Mutational analysis of a nanobody designed against RcsB

The target is the transcriptional regulatory protein RcsB from Escherichia coli.

Target sequence: MNNMNVIIADDHPIVLFGIRKSLEQIEWVNVVGEFEDSTALINNLPKLDAHVLITDLSMPGDKYGDGITLIKYIKRHFPSLSIIVLTMNNNPAILSAVLDLDIEGIVLKQGAPTDLPKALAALQKGKKFTPESVSRLLEKISAGGYGDKRLSPKESEVLRLFAEGFLVTEIAKKLNRSIKTISSQKKSAMMKLGVENDIALLNYLSSVTLSPADKD

Starting nanobody: QVQLQESGGGLVQPGGSLRLSCAASGFTFSDYSMSWVRQAPGEGREWVSYISAHTGAAYYARSVKGRFTIARDNVKNTLYLLMDSLKSDDTAVYYCARVKKFNPFNPQYDHWGQGTQVTVSS

The two are predicted to dock like this:
Amino acid sequence: MNNMNVIIADDHPIVLFGIRKSLEQIEWVNVVGEFEDSTALINNLPKLDAHVLITDLSMPGDKYGDGITLIKYIKRHFPSLSIIVLTMNNNPAILSAVLDLDIEGIVLKQGAPTDLPKALAALQKGKKFTPESVSRLLEKISAGGYGDKRLSPKESEVLRLFAEGFLVTEIAKKLNRSIKTISSQKKSAMMKLGVENDIALLNYLSSVTLSPADKD
Amino acid sequence: QVQLQESGGGLVQPGGSLRLSCAASGFTFSDYSMSWVRQAPGEGREWVSYISAHTGAAYYARSVKGRFTIARDNVKNTLYLLMDSLKSDDTAVYYCARVKKFNPFNPQYDHWGQGTQVTVSS
């Protein structure tokens, strides 16, 4: 009898419990591991016969980090493992960046009890899964004319310094530009990324800028 | 360049045995799960067996379970299929395939060998 072997990774035990309870109702699914940090996940992946990883983007783990960087590491070193990303984050820039990683599915945590069984059923049929709410968010951005994801060199420079923790005033001084110029460049970058506020921007930048797992 | 080259096929009588080999190059073999897939004349491709990259866990199609054994040698970068108790229904071209994504219901492959013919006849 064939079972789909699933690993769950999330730093909140109540989420792990909820996911396990949801998946136990699916006869052809077997949960073979649960992990609360990325170091434990990565160290144990070679020891488990896993077919699918359901993972949060945000987890502790000094050695391998989290976010999009962690997903890229897993794809490089465990290329046959299917990945479903489970996230609280409905930020379109983060969702778009995750979908660009060519993963097998994405599920929002608030919809997980309904959507995780659907995602696994889609994988069973060789299909990817994206919830309707995520599809609507990405469609809305396309329809709104924000299709150009290309940041100018100056915009990228501002975002790098912002991700390093510098204030707009400090960036202005550091780059020898006016505060107005830096604010405009940051705003233009935010519009291109589809993020509406600094919190959403920082979430996106955290997801793409952590790289402690840049190893062989 | 990913390359997969099968060998070891041939003509064999029912009840006989064969060992197929698949030499792999152009990628880190030990990181990839691998499968054997066969195609009989006039039919589609049929999954035969799978071996996990890391644990070496093996899976078999119901039609071959108990008769076939999949194995890998990560030092020699070689995948094997040991076939015992061969039947006429096992006649096919056997392909070595690198797994892109695996699940036991719908495995996906990104690279294939050229195949080796296995013929089981009286």

All structures and effects described here come from comparing computed predictions, and none has been measured.

The first mutant combines D31L in CDR1 with K101R in CDR3 (numbering is sequential along each chain). The starting nanobody cannot be placed reliably on RcsB, so its Asp31 and Lys101 have no assignable contacts. The pair is predicted to improve binding, and the mutant becomes the current lead. Leu31 rests against target Pro79, while Arg101 lies against target Ser82 and Glu104 and forms a salt bridge with the latter. Both pairings make chemical sense, but this comparison alone cannot divide the credit.

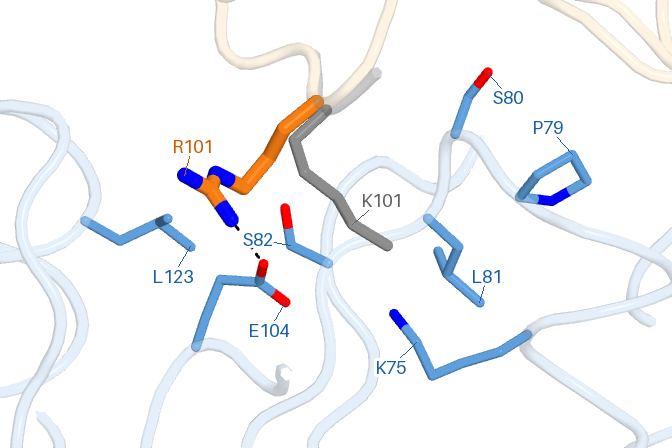
K101R near target Ser82 and Glu104, with the old side chain in gray, the new one in orange and target residues in blue. Here and below, any dashes link polar atoms that lie close in one sampled model; only those that persist from model to model count as bonds in the text.

R101K restores the original lysine, replacing the arginine that touches target Ser82 and Glu104. Predicted affinity increases, and this mutant takes over as the current lead. Lys101 keeps the salt bridge, touches target Ser80 and donates hydrogen bonds to the backbone of target Pro79 and Leu81, despite the nearby positive charge of target Lys75. Elsewhere, binder Phe105 meets target Asn3, while binder Ser33, Ala57 and Tyr59 lose contacts with target Ser80, Asp49 and His51, respectively. The compact ammonium group may fit the backbone carbonyls better in this setting. Since the design now differs from the start only by D31L, that mutation accounts for the net gain so far.

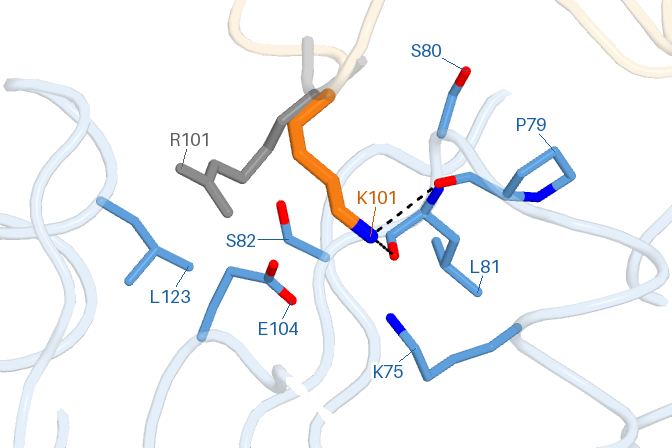
R101K with target Lys75, Pro79, Ser80, Leu81 and Glu104.

Q108R changes a CDR3 glutamine that hydrogen-bonds to the backbone of target Gly126. The mutation is expected to hurt and is not kept. Arg108 only grazes target Lys125 and Gly126, so the likely cost is a lost hydrogen bond, perhaps compounded by placing a positive charge near a lysine.

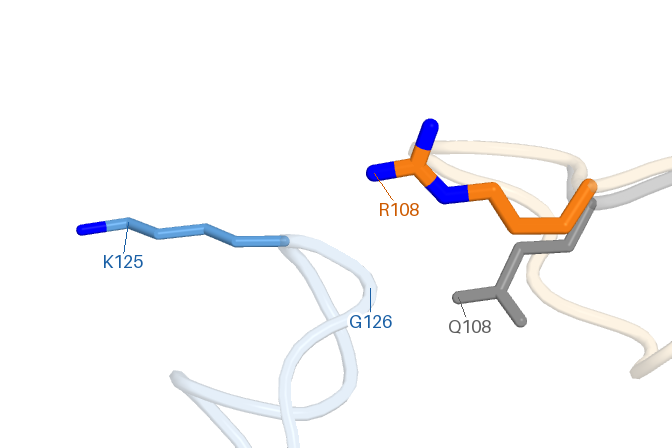
Q108R beside target Lys125 and Gly126.

K101L puts leucine in place of the lysine that pairs with target Glu104 and bonds to the backbone of Pro79 and Leu81. By the model, this mutant is far less likely to bind than the current lead. No dependable complex emerges. Leucine can supply neither a charge nor side-chain hydrogen bonds, which suggests that these polar interactions anchor CDR3.

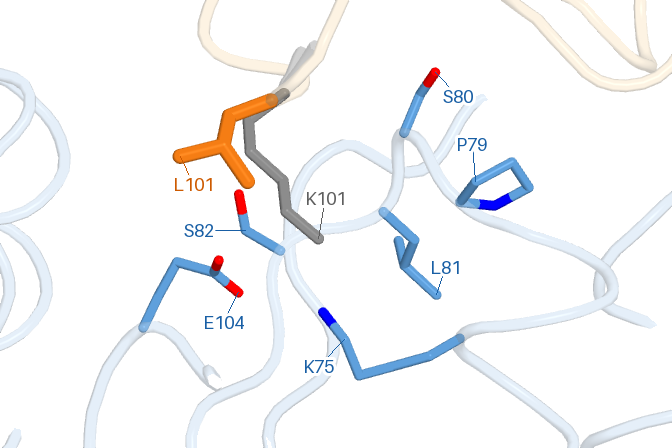
K101L with target Lys75, Pro79, Leu81 and Glu104.

N106V replaces a CDR3 asparagine that lies against target Lys125 and hydrogen-bonds to its backbone. The mutation is predicted to be tolerated, with no clear gain, and the current lead stays. Val106 still touches Lys125 but gives up the hydrogen bond, while binder His54 gains one to the backbone of target His77. Either the asparagine's bond contributes little or the new one offsets its loss.

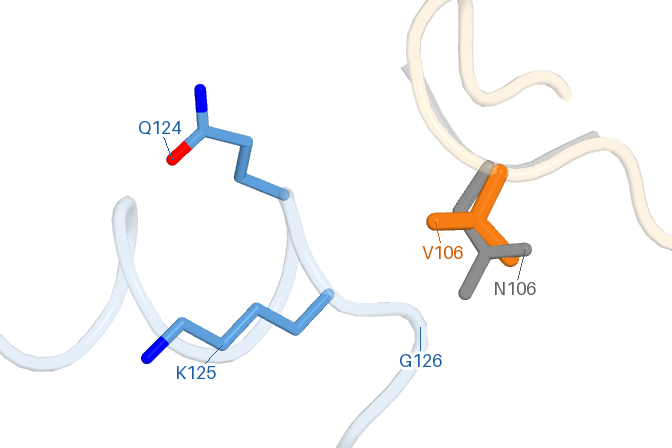
N106V beside target Gln124, Lys125 and Gly126.

The next mutant carries H54V and F102L. In the current lead, His54 of CDR2 sits against target Pro46 and Phe78, and Phe102 of CDR3 touches target His51 while pairing backbone to backbone with Ser80. Predicted affinity is essentially unchanged, and neither mutation is retained. Val54 reaches only Pro46, whereas Leu102 preserves the phenylalanine's contacts and adds packing against Ser80. Binder Thr55 trades contact with target Leu48 for a hydrogen bond to Asp49, and binder Phe105 reaches target Met1. Small gains and losses may cancel.

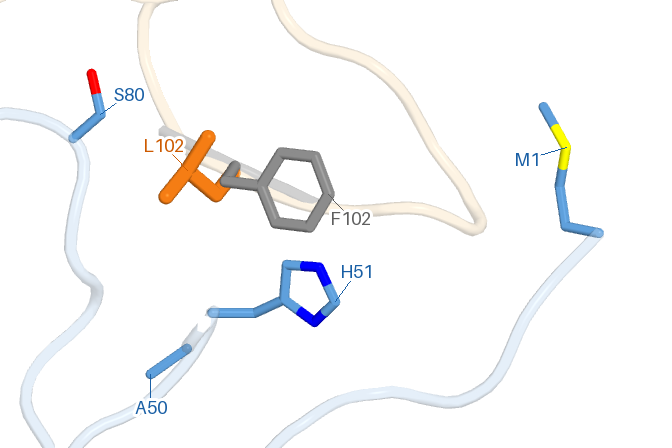
F102L with target Met1, Ala50, His51 and Ser80.

K101L is then combined with N103V. Binder Lys101 supplies the salt bridge to target Glu104, and binder Asn103 touches target Gln124 and hydrogen-bonds to the backbone of Leu123 and Gln124. The pair is predicted to be severely damaging and is discarded. The nanobody no longer has a reliable position on the target. Because K101L does this by itself, the result says little about valine at 103.

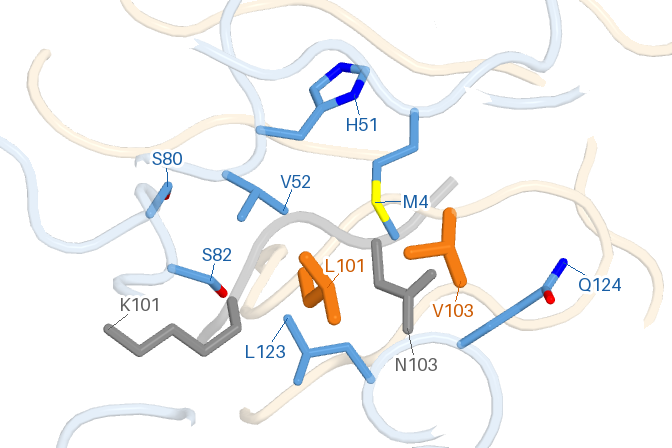
K101L and N103V with target Ser80, Ser82, Leu123 and Gln124.

K101S substitutes a small polar residue for the lysine that links target Glu104 with the backbone of Pro79 and Leu81. Predicted affinity decreases sharply relative to the current lead, which stands. Again the complex cannot be modelled with confidence. Serine is uncharged and probably too short to reach the lysine's partners, so polarity alone appears insufficient.

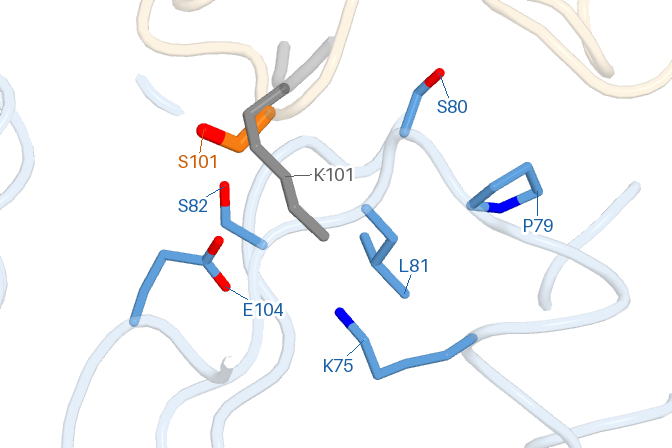
K101S with target Pro79, Ser80, Leu81 and Glu104.

F102T and N106V are introduced together, replacing the phenylalanine against target His51 and the asparagine bonded to the backbone of target Lys125. The combination is predicted to improve binding greatly and becomes the current lead. Thr102 keeps the main-chain hydrogen bond with target Ser80 but no longer rests on His51, and Val106 stays against Lys125. Target Asp49 now accepts a hydrogen bond from binder Thr55 instead of binder Tyr59. N106V alone is neutral, which points to F102T as the source of the gain, at least alongside Val106. A hydroxyl-bearing side chain may suit this partly polar site better than phenylalanine, although the contacts do not explain so large an effect.

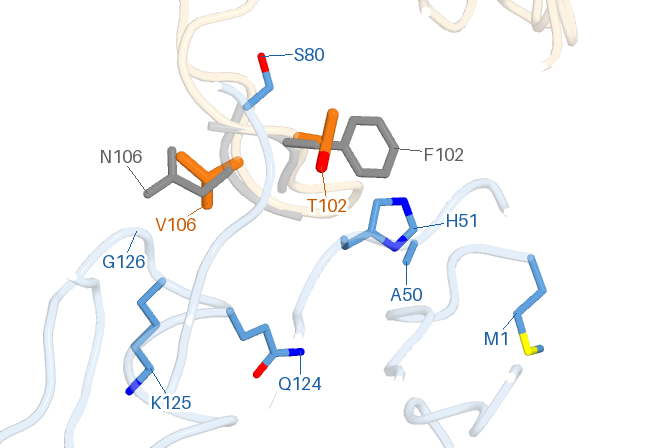
F102T and N106V with target His51, Ser80 and Lys125.

S52R alters a CDR2 serine that hydrogen-bonds to target Asp49. The mutation is expected to hurt badly and is dropped. The model finds no convincing arrangement of the two proteins. Arginine could in principle pair with an aspartate, but it is probably too long for a spot where serine already reaches that partner.

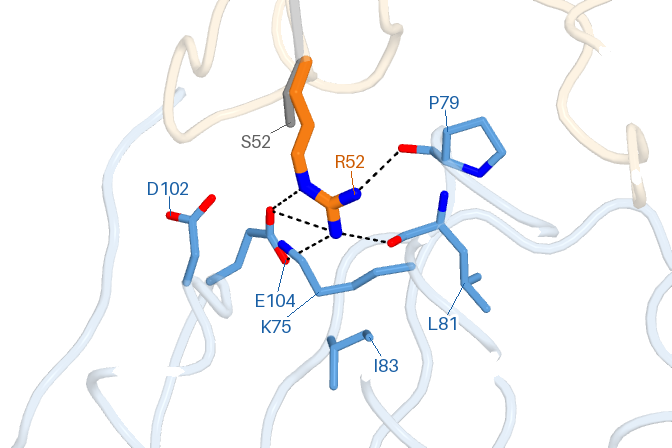
S52R, with the previous binder superimposed on the new pose and target Lys75, Pro79, Asp102 and Glu104 drawn.

T102Y replaces the threonine whose only contact is its main-chain hydrogen bond with target Ser80. The mutation is predicted to be slightly advantageous and is carried into the current lead. Tyr102 retains that bond and lies against target His51, Ser80 and Leu81. The modest gain may come from covering more surface with a ring while still offering a hydroxyl, though no hydrogen bond from that hydroxyl to the target is seen.

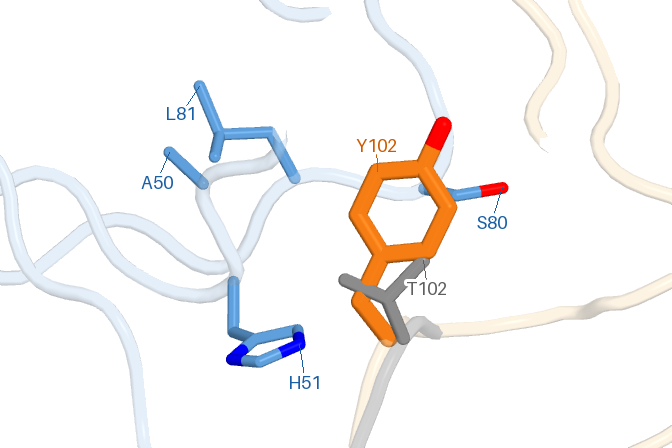
T102Y with target Ala50, His51, Ser80 and Leu81.

K101R is revisited in this background, where the lysine still engages target Glu104 and the backbone of Pro79 and Leu81. By the model, the mutant is about as likely to bind as the current lead, so lysine stays. Arg101 loses the bond to Leu81 but forms salt bridges with target Asp102 as well as Glu104, and binder Tyr59 regains its hydrogen bond to target Asp49. These exchanges plausibly balance. A long, positively charged side chain seems to be the main requirement, with the earlier preference for lysine depending on the surrounding sequence.

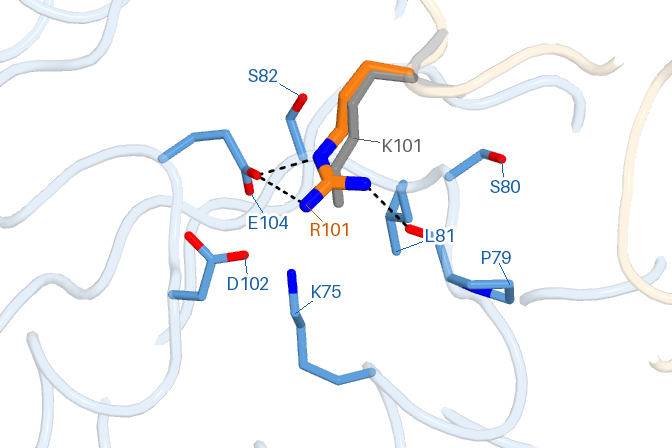
K101R with target Lys75, Pro79, Leu81, Asp102 and Glu104.

Another mutant pairs L31R with T55N. Binder Leu31 rests on target His77 and Pro79, and binder Thr55 touches and hydrogen-bonds to target Asp49. The pair is predicted to impair binding and is not adopted. Arg31 keeps the leucine's contacts and adds hydrogen bonds to target His77 and the backbone of Arg76, but Asn55 has no consistent partner. Binder His54 also loses contact with target Phe78, as does binder Tyr102 with target Leu81. A looser hold around Asp49 may outweigh the new bonds, but neither mutation is tested separately.

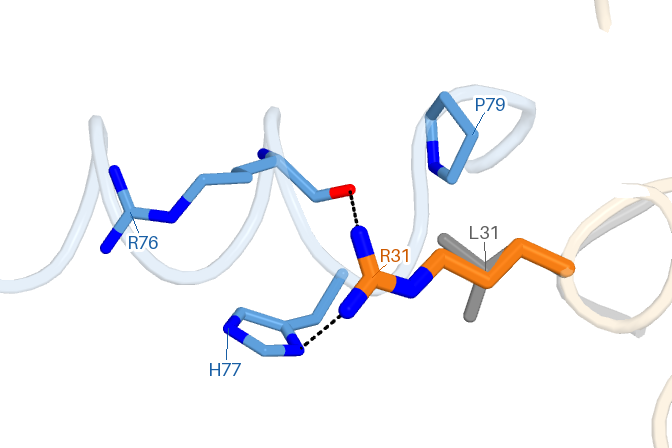
L31R beside target Arg76, His77 and Pro79.

H54G and Y102F remove, respectively, the side chain lying on target Pro46 and Phe78 and the hydroxyl of the ring lying on target His51, Ser80 and Leu81. Predicted affinity decreases steeply, leaving the current lead in place. No trustworthy pose remains to inspect. Glycine would forfeit packing and could loosen CDR2, and phenylalanine has already compared poorly with threonine at 102, so either mutation or both may be responsible.

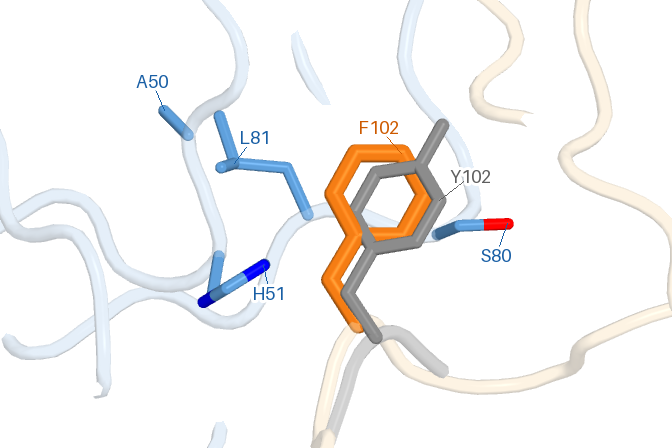
Y102F with target Ala50, His51, Ser80 and Leu81.

K100D and K101Y change adjacent CDR3 lysines. Lys100 hydrogen-bonds through its backbone to target Ser80, while Lys101 engages target Glu104, Pro79 and Leu81. The mutant is predicted to be far less likely to bind and is set aside. Its placement on RcsB is uncertain. Loss of the positive charge at 101 could be enough, as the leucine and serine mutants suggest, so the effect of Asp100 cannot be judged.

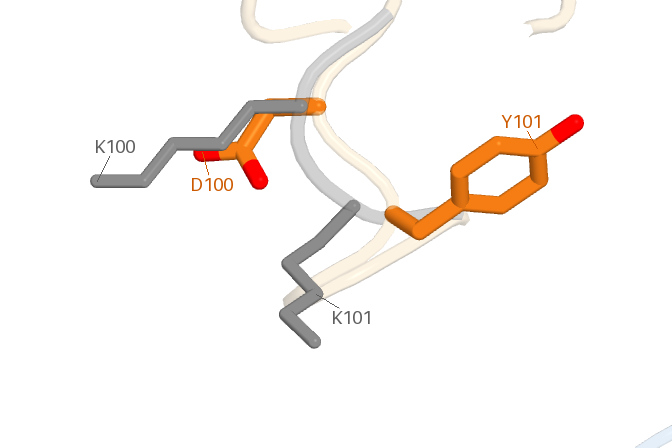
K100D and K101Y, with the previous binder superimposed on the new pose and no target residue near enough to be drawn.

Y59M is combined with N103Q. Tyr59 of CDR2 makes only glancing contact with target Asp49, whereas binder Asn103 hydrogen-bonds to the backbone of target Leu123 and Gln124. The pair is predicted to be highly damaging, and neither mutation is kept. The model cannot settle on a complex. Glutamine's extra methylene may push the amide out of register with the target backbone, although a contribution from Y59M cannot be excluded.

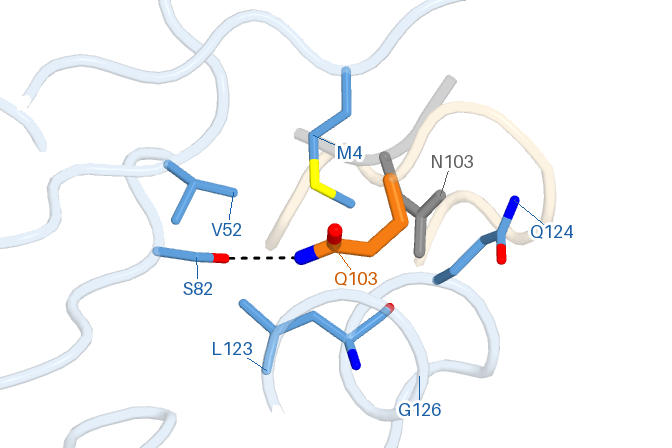
N103Q with target Met4, Leu123, Gln124 and Gly126.

N103L changes only the asparagine bonded to the backbone of target Leu123 and Gln124. It is predicted to impair binding severely, and the current lead is unchanged. This mutant also lacks a well-defined docking position. Leucine is close to asparagine in size but has no amide, which suggests that the hydrogen bonds are what matter here.

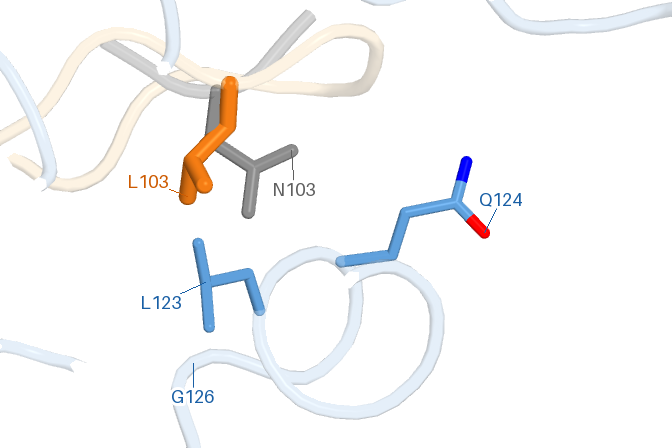
N103L beside target Leu123, Gln124 and Gly126.

K101R and Y102F together replace the lysine paired with target Glu104 and the tyrosine against target His51, Ser80 and Leu81. The combination is expected to hurt greatly and is rejected. Arg101 bridges to target Asp102 and Glu104, but makes no hydrogen bonds to the target backbone and approaches the like charge of target Lys128. Phe102 keeps only the His51 contact and the main-chain bond with Ser80. Binder Leu31, Lys100 and Asn103 lose interactions with target His77, Ser80 and Gln124, respectively, while binder Ser33 gains one with Ser80 and binder Ala57 and Tyr59 engage Asp49. Since K101R alone is tolerated, Y102F is implicated, at least alongside arginine. The tyrosine hydroxyl may help keep CDR3 seated, though the contacts do not show how.

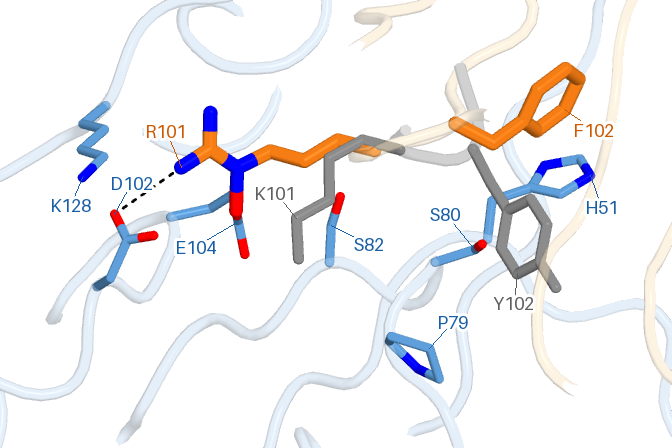
K101R and Y102F with target His51, Ser80, Asp102, Glu104 and Lys128.

The best design overall carries D31L, F102Y and N106V. By the model, it is far more likely to bind than the starting nanobody, and its interface is predicted with confidence.

Final nanobody: QVQLQESGGGLVQPGGSLRLSCAASGFTFSLYSMSWVRQAPGEGREWVSYISAHTGAAYYARSVKGRFTIARDNVKNTLYLLMDSLKSDDTAVYYCARVKKYNPFVPQYDHWGQGTQVTVSS

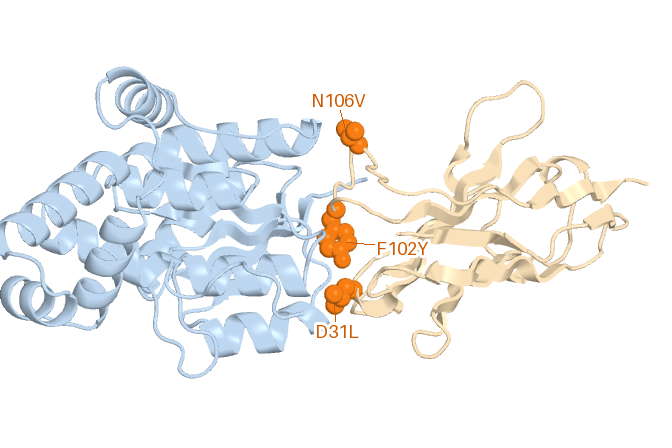
The whole final complex, with RcsB in pale blue, the nanobody in pale orange and the side chains that differ from the start as orange spheres.

The predictions favor an interface carried mainly by CDR3, in which the backbone of binder Val99, Lys100 and Tyr102 hydrogen-bonds to target Ser80. Binder position 101 needs a long cationic side chain for target Glu104, with lysine matching or surpassing arginine. Position 102 does best with tyrosine against target His51, Ser80 and Leu81, closely followed by threonine. Position 103 favors asparagine, whose amide meets the backbone of target Leu123 and Gln124, and position 106 accepts valine against target Lys125. Binder Pro104 and Phe105, which are never varied, cover the target's N-terminal residues, with Phe105 also reaching Trp28 and Gln124.

Outside CDR3, the predictions favor leucine over aspartate at binder position 31, against target His77 and Pro79, and retain the small hydroxyl residues Ser52 and Thr55 near target Asp49, along with His54 against target Pro46 and Phe78. They argue against an uncharged residue at 101, phenylalanine at 102, leucine at 103 and arginine at 52 or 108. Binder Arg31, Gly54, Asn55, Met59, Asp100, Val103 and Gln103 appear only in unfavorable double mutants, so their individual effects remain uncertain.